Minibinder variants against bacterial GreA

The binder covers a patch of beta strands and adjoining loops on GreA, a bacterial transcription elongation factor. This surface mixes exposed hydrophobic side chains with several glutamates, an arginine and accessible backbone groups. All structures and binding outcomes here come from computation, not from experiment.

Target sequence: MFKQAIGRLEKELQALEREYRHELPKEIKRALAMGDLRENAEYHAALERQSYVKAKIGQLKKRLGEISMIRLDALPKDRVGLGSTVVLYDLNEEREIRYELVFAEDTDVPRGHISITSPIGKGLAGRREGEQVTIQVPSGVKRFEILSLQTVHQKEDAVPASHDEEE

Starting design, a helical minibinder of 84 residues: SREERRRRALRTFERLLRYYRYNVRRYGLGSPEASGAFRAVLERQVAGLDPEEREFLLEFAIAAAEDDPEWAQAIDAQREVLSQ

The binder's first helix lies across target Val87, Tyr89, Glu96 and the strand from Glu145 to Ser148. Its first and second helices both meet the target stretch from Arg128 to Gln132. Each mutant is made from the baseline, the best design so far, and compared with it. The starting design is the first baseline.

What does Y19E/R26E, a pair of changes in the first helix, do?

Prediction: The mutant is a much poorer predicted binder. In the baseline, binder Tyr19 hydrogen bonds to target Glu129 and rests against Gly130 and Leu147, while binder Arg26 hydrogen bonds to target Ser148. The mutant cannot be placed reliably, so its contacts are unknown. Losing the ring and bringing negative charge to an acidic surface could both hurt, but the two changes cannot be judged separately. Neither is kept.

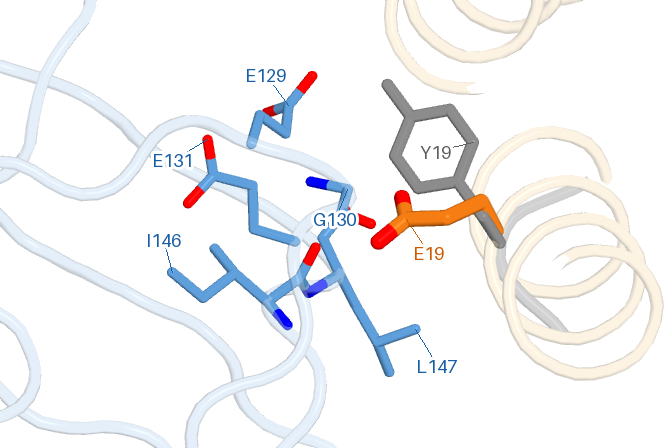
Y19E overlaid on the baseline pose, with the old side chain gray, the new one orange and target residues, including Glu129, Gly130 and Leu147, blue. These views use one predicted model apiece and draw its polar contacts as dashes; some don't hold up in repeat predictions, and the text doesn't count them.

How does R15L, also in the first helix, fare?

Prediction: It gives a far poorer predicted binder, and the baseline stands. Binder Arg15 hydrogen bonds to target Gln132 and the Gly130 backbone, and lies against Glu131 and Glu145. With leucine, no dependable binding arrangement emerges. Its side chain cannot form hydrogen bonds, which may matter in this particular baseline.

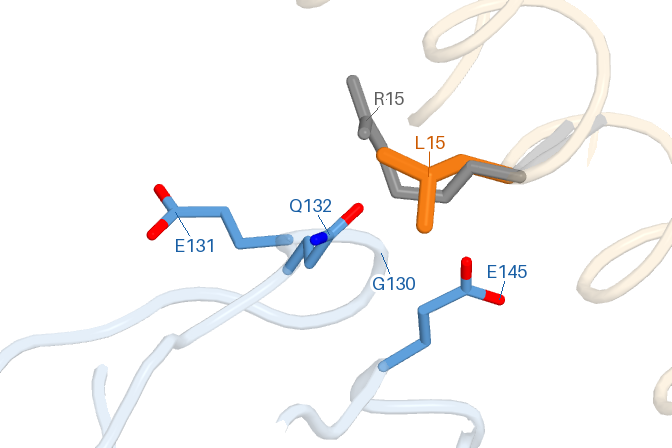
R15L overlaid on the baseline pose beside target Gly130, Glu131, Gln132 and Glu145.

What follows from R18V, one helical turn along?

Prediction: The result is a much poorer predicted binder. Binder Arg18 leans on target Tyr89 and forms a salt bridge with Glu145, whereas the mutant's placement is uncertain. Short, neutral valine probably lacks both the reach and the charge for this job, so arginine stays.

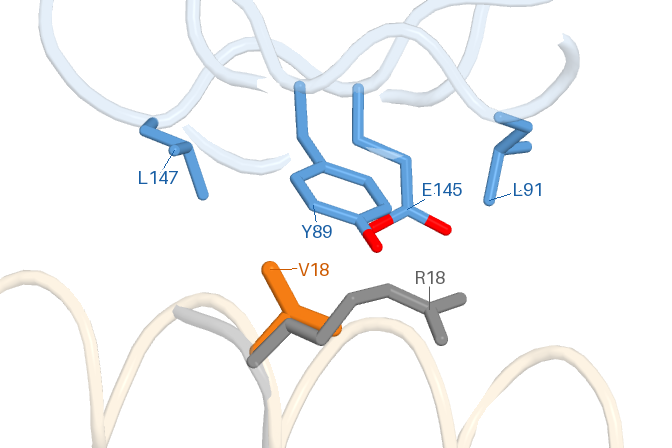
R18V overlaid on the baseline pose near target Tyr89, Leu91, Glu145 and Leu147.

What happens when Y19F removes a hydroxyl from the first helix?

Prediction: This is a poorer predicted binder, though the drop is smaller than the preceding ones. Phenylalanine retains a ring that could cover target Gly130 and Leu147, but cannot hydrogen bond to Glu129, and the modelled complex becomes unreliable. The hydroxyl itself therefore seems useful, and tyrosine remains.

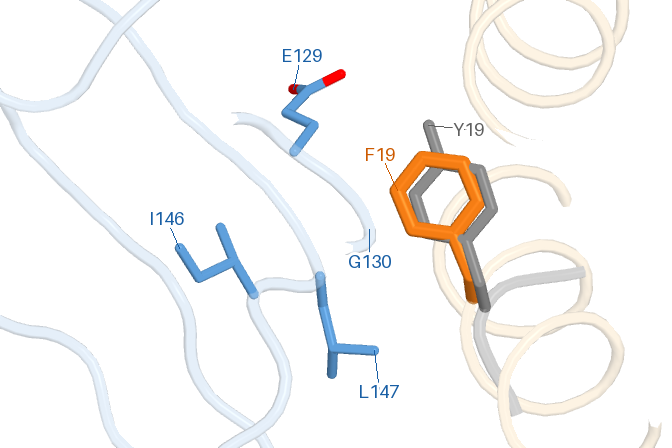
Y19F with target Glu129, Gly130, Ile146 and Leu147.

In the second helix, how does the charge reversal R44E turn out?

Prediction: Glutamate makes a far poorer predicted binder and is dropped. Binder Arg44 sits close to target Arg128, so an opposite charge might look attractive. Yet it also lies against that arginine and hydrogen bonds to the backbone of target Glu129. The mutant has no well-defined placement, suggesting that these contacts outweigh any repulsion.

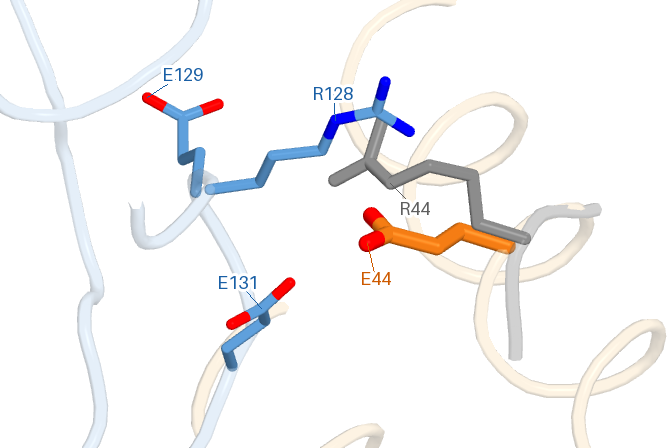
R44E overlaid on the baseline pose beside target Arg128, Glu129 and Glu131.

What about R44P at the same position?

Prediction: Again the mutant is a much poorer predicted binder, with no trustworthy complex. Proline removes the like charge, but it cannot donate a hydrogen bond to the target's Glu129 backbone and may distort the second helix. The baseline is unchanged.

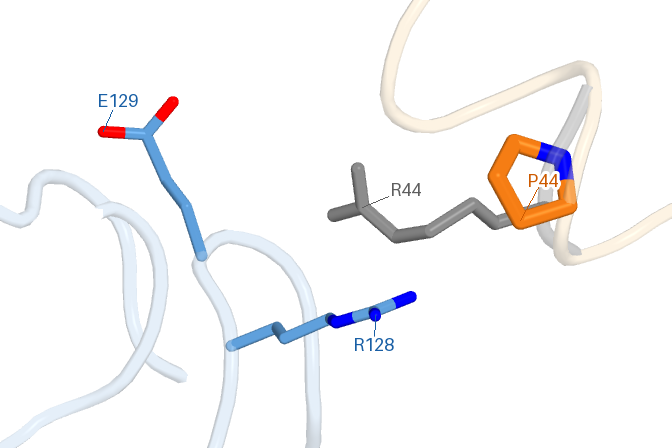
R44P overlaid on the baseline pose near target Arg128 and Glu129.

How does R15V, in the first helix, compare with the baseline?

Prediction: It is a far poorer predicted binder and is set aside. Valine cannot reproduce arginine's hydrogen bonds to target Gly130 and Gln132, and its beta branching suits helices poorly. Either could contribute, though the mutant's position on GreA is too uncertain to tell.

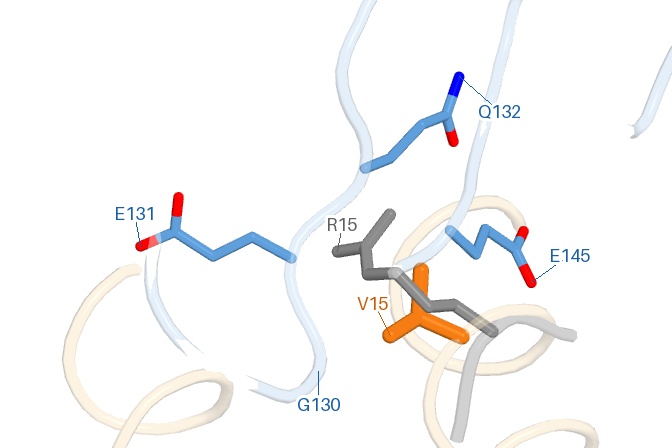
R15V overlaid on the baseline pose with target Gly130, Glu131, Gln132 and Glu145.

What is the effect of Y22F, which removes another first-helix hydroxyl?

Prediction: The mutant is a comparable predicted binder. Both rings nestle against target Val87, Glu96, Leu147 and Ser148. Unlike binder position 19, this site appears to use the ring with little help from the hydroxyl. With no clear gain, the baseline keeps Tyr22.

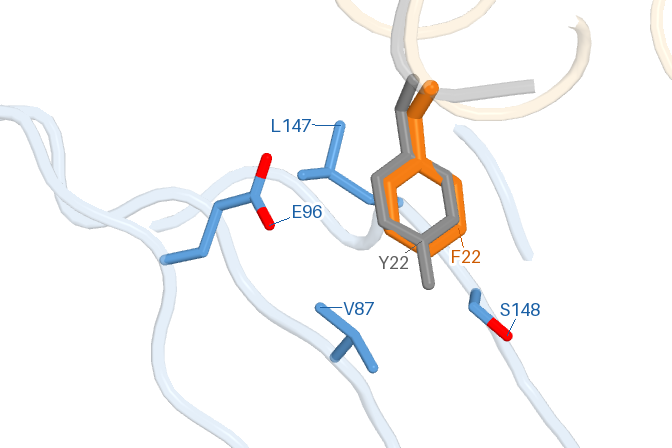
Y22F with target Val87, Glu96, Leu147 and Ser148.

What does R44D/Q45S do by shortening two neighbours in the second helix?

Prediction: A much poorer predicted binder results, and both changes are discarded. In the baseline, binder Arg44 reaches target Arg128 and the Glu129 backbone, while binder Gln45 only grazes target Gly130. The mutant finds no convincing placement. Losing the arginine could be enough, as with R44E and R44P, but serine's share is unknown.

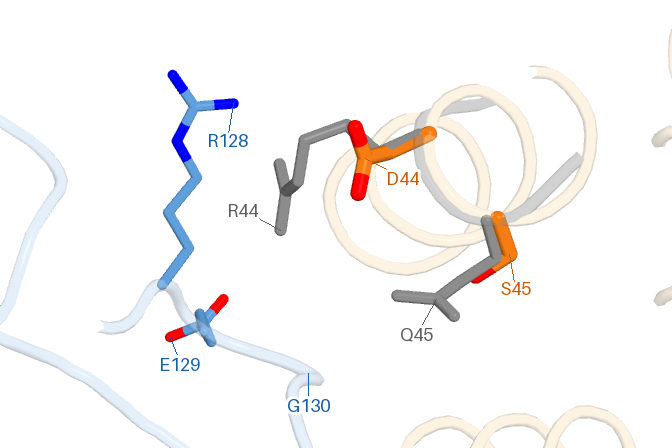
R44D/Q45S overlaid on the baseline pose near target Arg128, Glu129 and Gly130.

What comes of Q78I, in the fourth helix?

Prediction: It makes a better predicted binder and becomes the baseline. Neither glutamine nor isoleucine here keeps any consistent contact with GreA. Elsewhere, binder Gln45 gains a hydrogen bond to the backbone of target Gly130. An indirect adjustment of the helices is possible, but the contacts do not show how the effect arises.

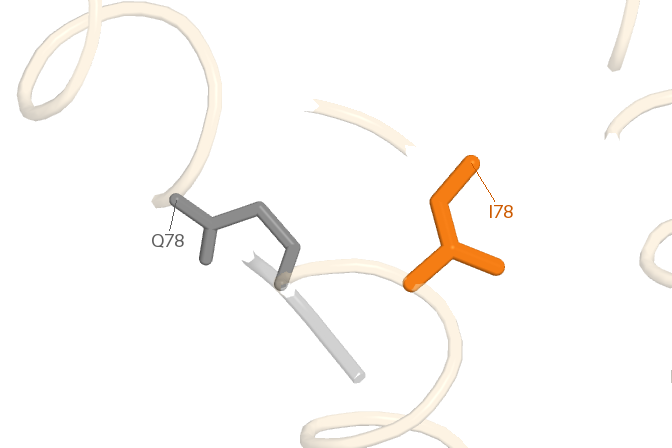
Q78I with the old binder overlaid on the new pose and no target residue near enough to draw.

How does R15L/R26K, in the first helix, fare on this baseline?

Prediction: The pair yields a better predicted binder, and both changes carry forward. In the Q78I baseline, binder Arg15 hydrogen bonds to target Gln132 and touches Glu145, but no longer bonds to Gly130. Its replacement, Leu15, fits against target Gly130, Gln132 and Glu145. At binder position 26, arginine's hydrogen bond to target Ser148 gives way to a glancing contact from lysine.

R15L alone does badly in the starting design, so context matters. Perhaps arginine is easier to spare once binder Gln45 bonds to target Gly130, but the gain cannot be assigned to either change alone.

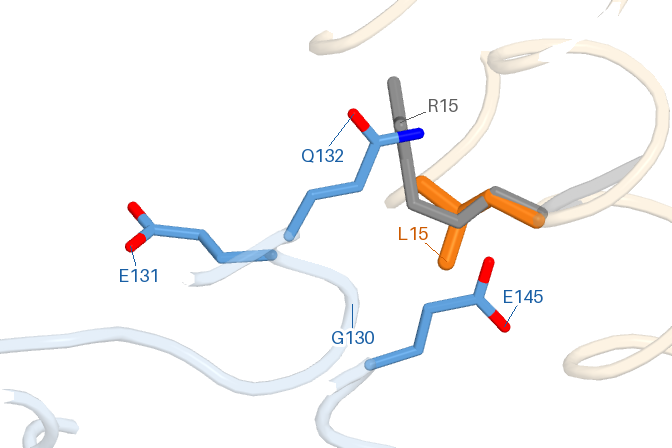
R15L with target Gly130, Glu131, Gln132 and Glu145.

What happens with Q45I in the second helix?

Prediction: This mutant is a far poorer predicted binder, so glutamine stays. Isoleucine has no side-chain donor to replace the hydrogen bond from binder Gln45 to the target's Gly130 backbone, and no reliable complex appears. That supports a role for the bond, although isoleucine's branched shape may also fit badly.

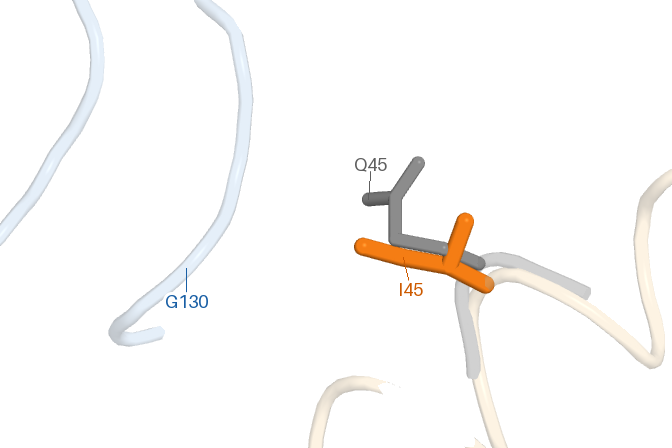
Q45I overlaid on the baseline pose beside target Gly130.

How does E14R/R44H, spanning the first two helices, turn out?

Prediction: Together they give a much poorer predicted binder and are not kept. Binder Glu14 only brushes target Glu145, while binder Arg44 still engages target Arg128 and the Glu129 backbone. The mutant's contacts cannot be established. Histidine may be too short to stand in for arginine, consistent with the other replacements there, but E14R could contribute too.

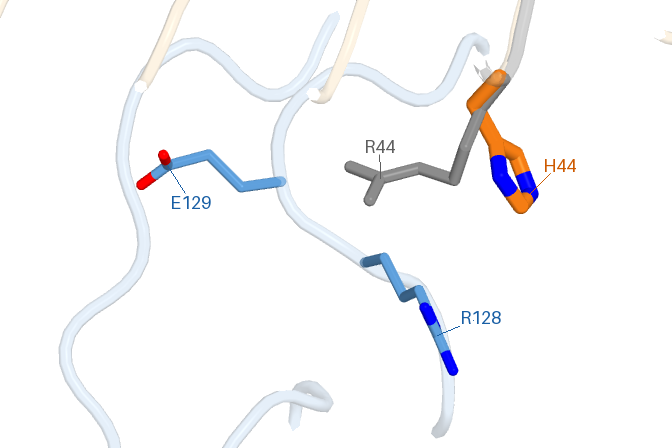
R44H overlaid on the baseline pose near target Arg128 and Glu129.

What does A37K do in the second helix?

Prediction: Lysine gives a better predicted binder and joins the baseline. Binder Ala37 has no lasting contact with GreA, whereas Lys37 forms a salt bridge with target Glu129. The long, positive side chain probably helps by reaching an acidic partner that alanine cannot, while binder Tyr19 keeps its own bond to that residue.

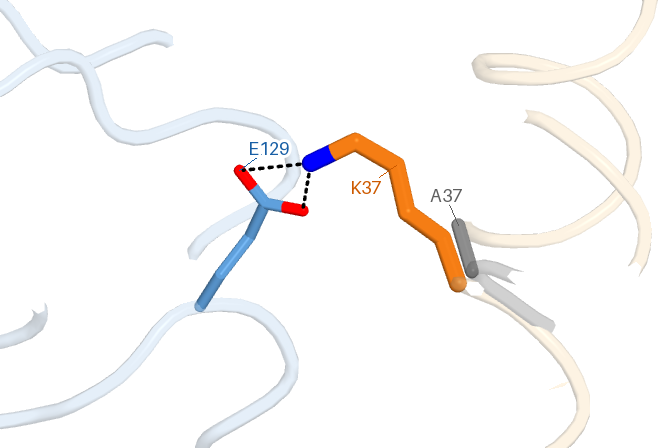
A37K with target Glu129.

What follows from L15Y/N23V in the first helix?

Prediction: The mutant is a far poorer predicted binder, and the baseline holds. Binder Leu15 rests on target Gln132 and Glu145; tyrosine keeps those contacts and adds packing and a backbone hydrogen bond at target Gly130. However, binder Tyr19 loses its contact with that glycine, and the faint touch of binder Asn23 on target Leu147 disappears with valine. The larger ring may crowd Tyr19, but the contacts do not fully explain so large a drop or identify which change causes it.

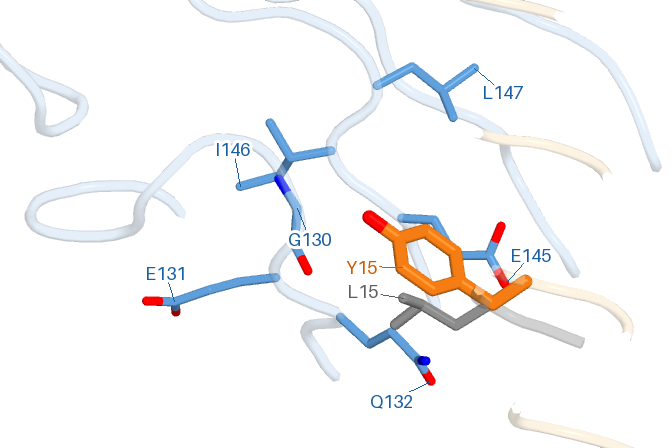
L15Y with target residues including Gly130, Gln132, Glu145 and Leu147.

The best design overall carries R15L/R26K/A37K/Q78I. It is a far better predicted binder than the start, and its interface is modelled with confidence.

Final sequence: SREERRRRALRTFELLLRYYRYNVRKYGLGSPEASGKFRAVLERQVAGLDPEEREFLLEFAIAAAEDDPEWAQAIDAIREVLSQ

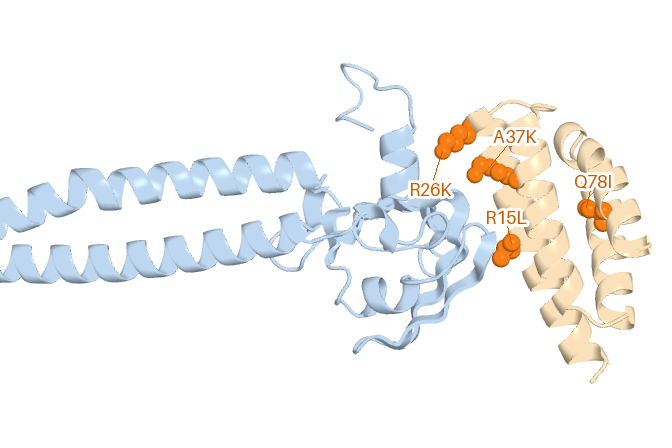
The whole final complex, with the target pale blue, the binder pale orange and side chains that differ from the start as orange spheres.

On the binder's first helix, the predictions favor aromatic rings over target Leu147: tyrosine at position 19, whose hydroxyl reaches target Glu129, and either tyrosine or phenylalanine at 22. Around these they favor long, positive side chains, with binder Arg18 meeting target Glu145 and binder Lys37 meeting target Glu129. In the final model, binder Arg25 also pairs with target Glu96 and binder Val41 covers target Gly130, though neither position is varied.

On the second helix, the predictions favor long side chains that can hydrogen bond to the target's backbone: binder Arg44 to Glu129, despite the nearby like charge, and binder Gln45 to Gly130, a bond that appears with the distant binder Ile78. Binder Leu15 is supported only alongside Ile78 and Lys26, which bonds to target Ser148 in the final model. The predictions disfavor valine at binder position 15 or 18, loss of the Tyr19 hydroxyl, isoleucine at 45, every tested mutant lacking Arg44, and the pairs Y19E/R26E and L15Y/N23V.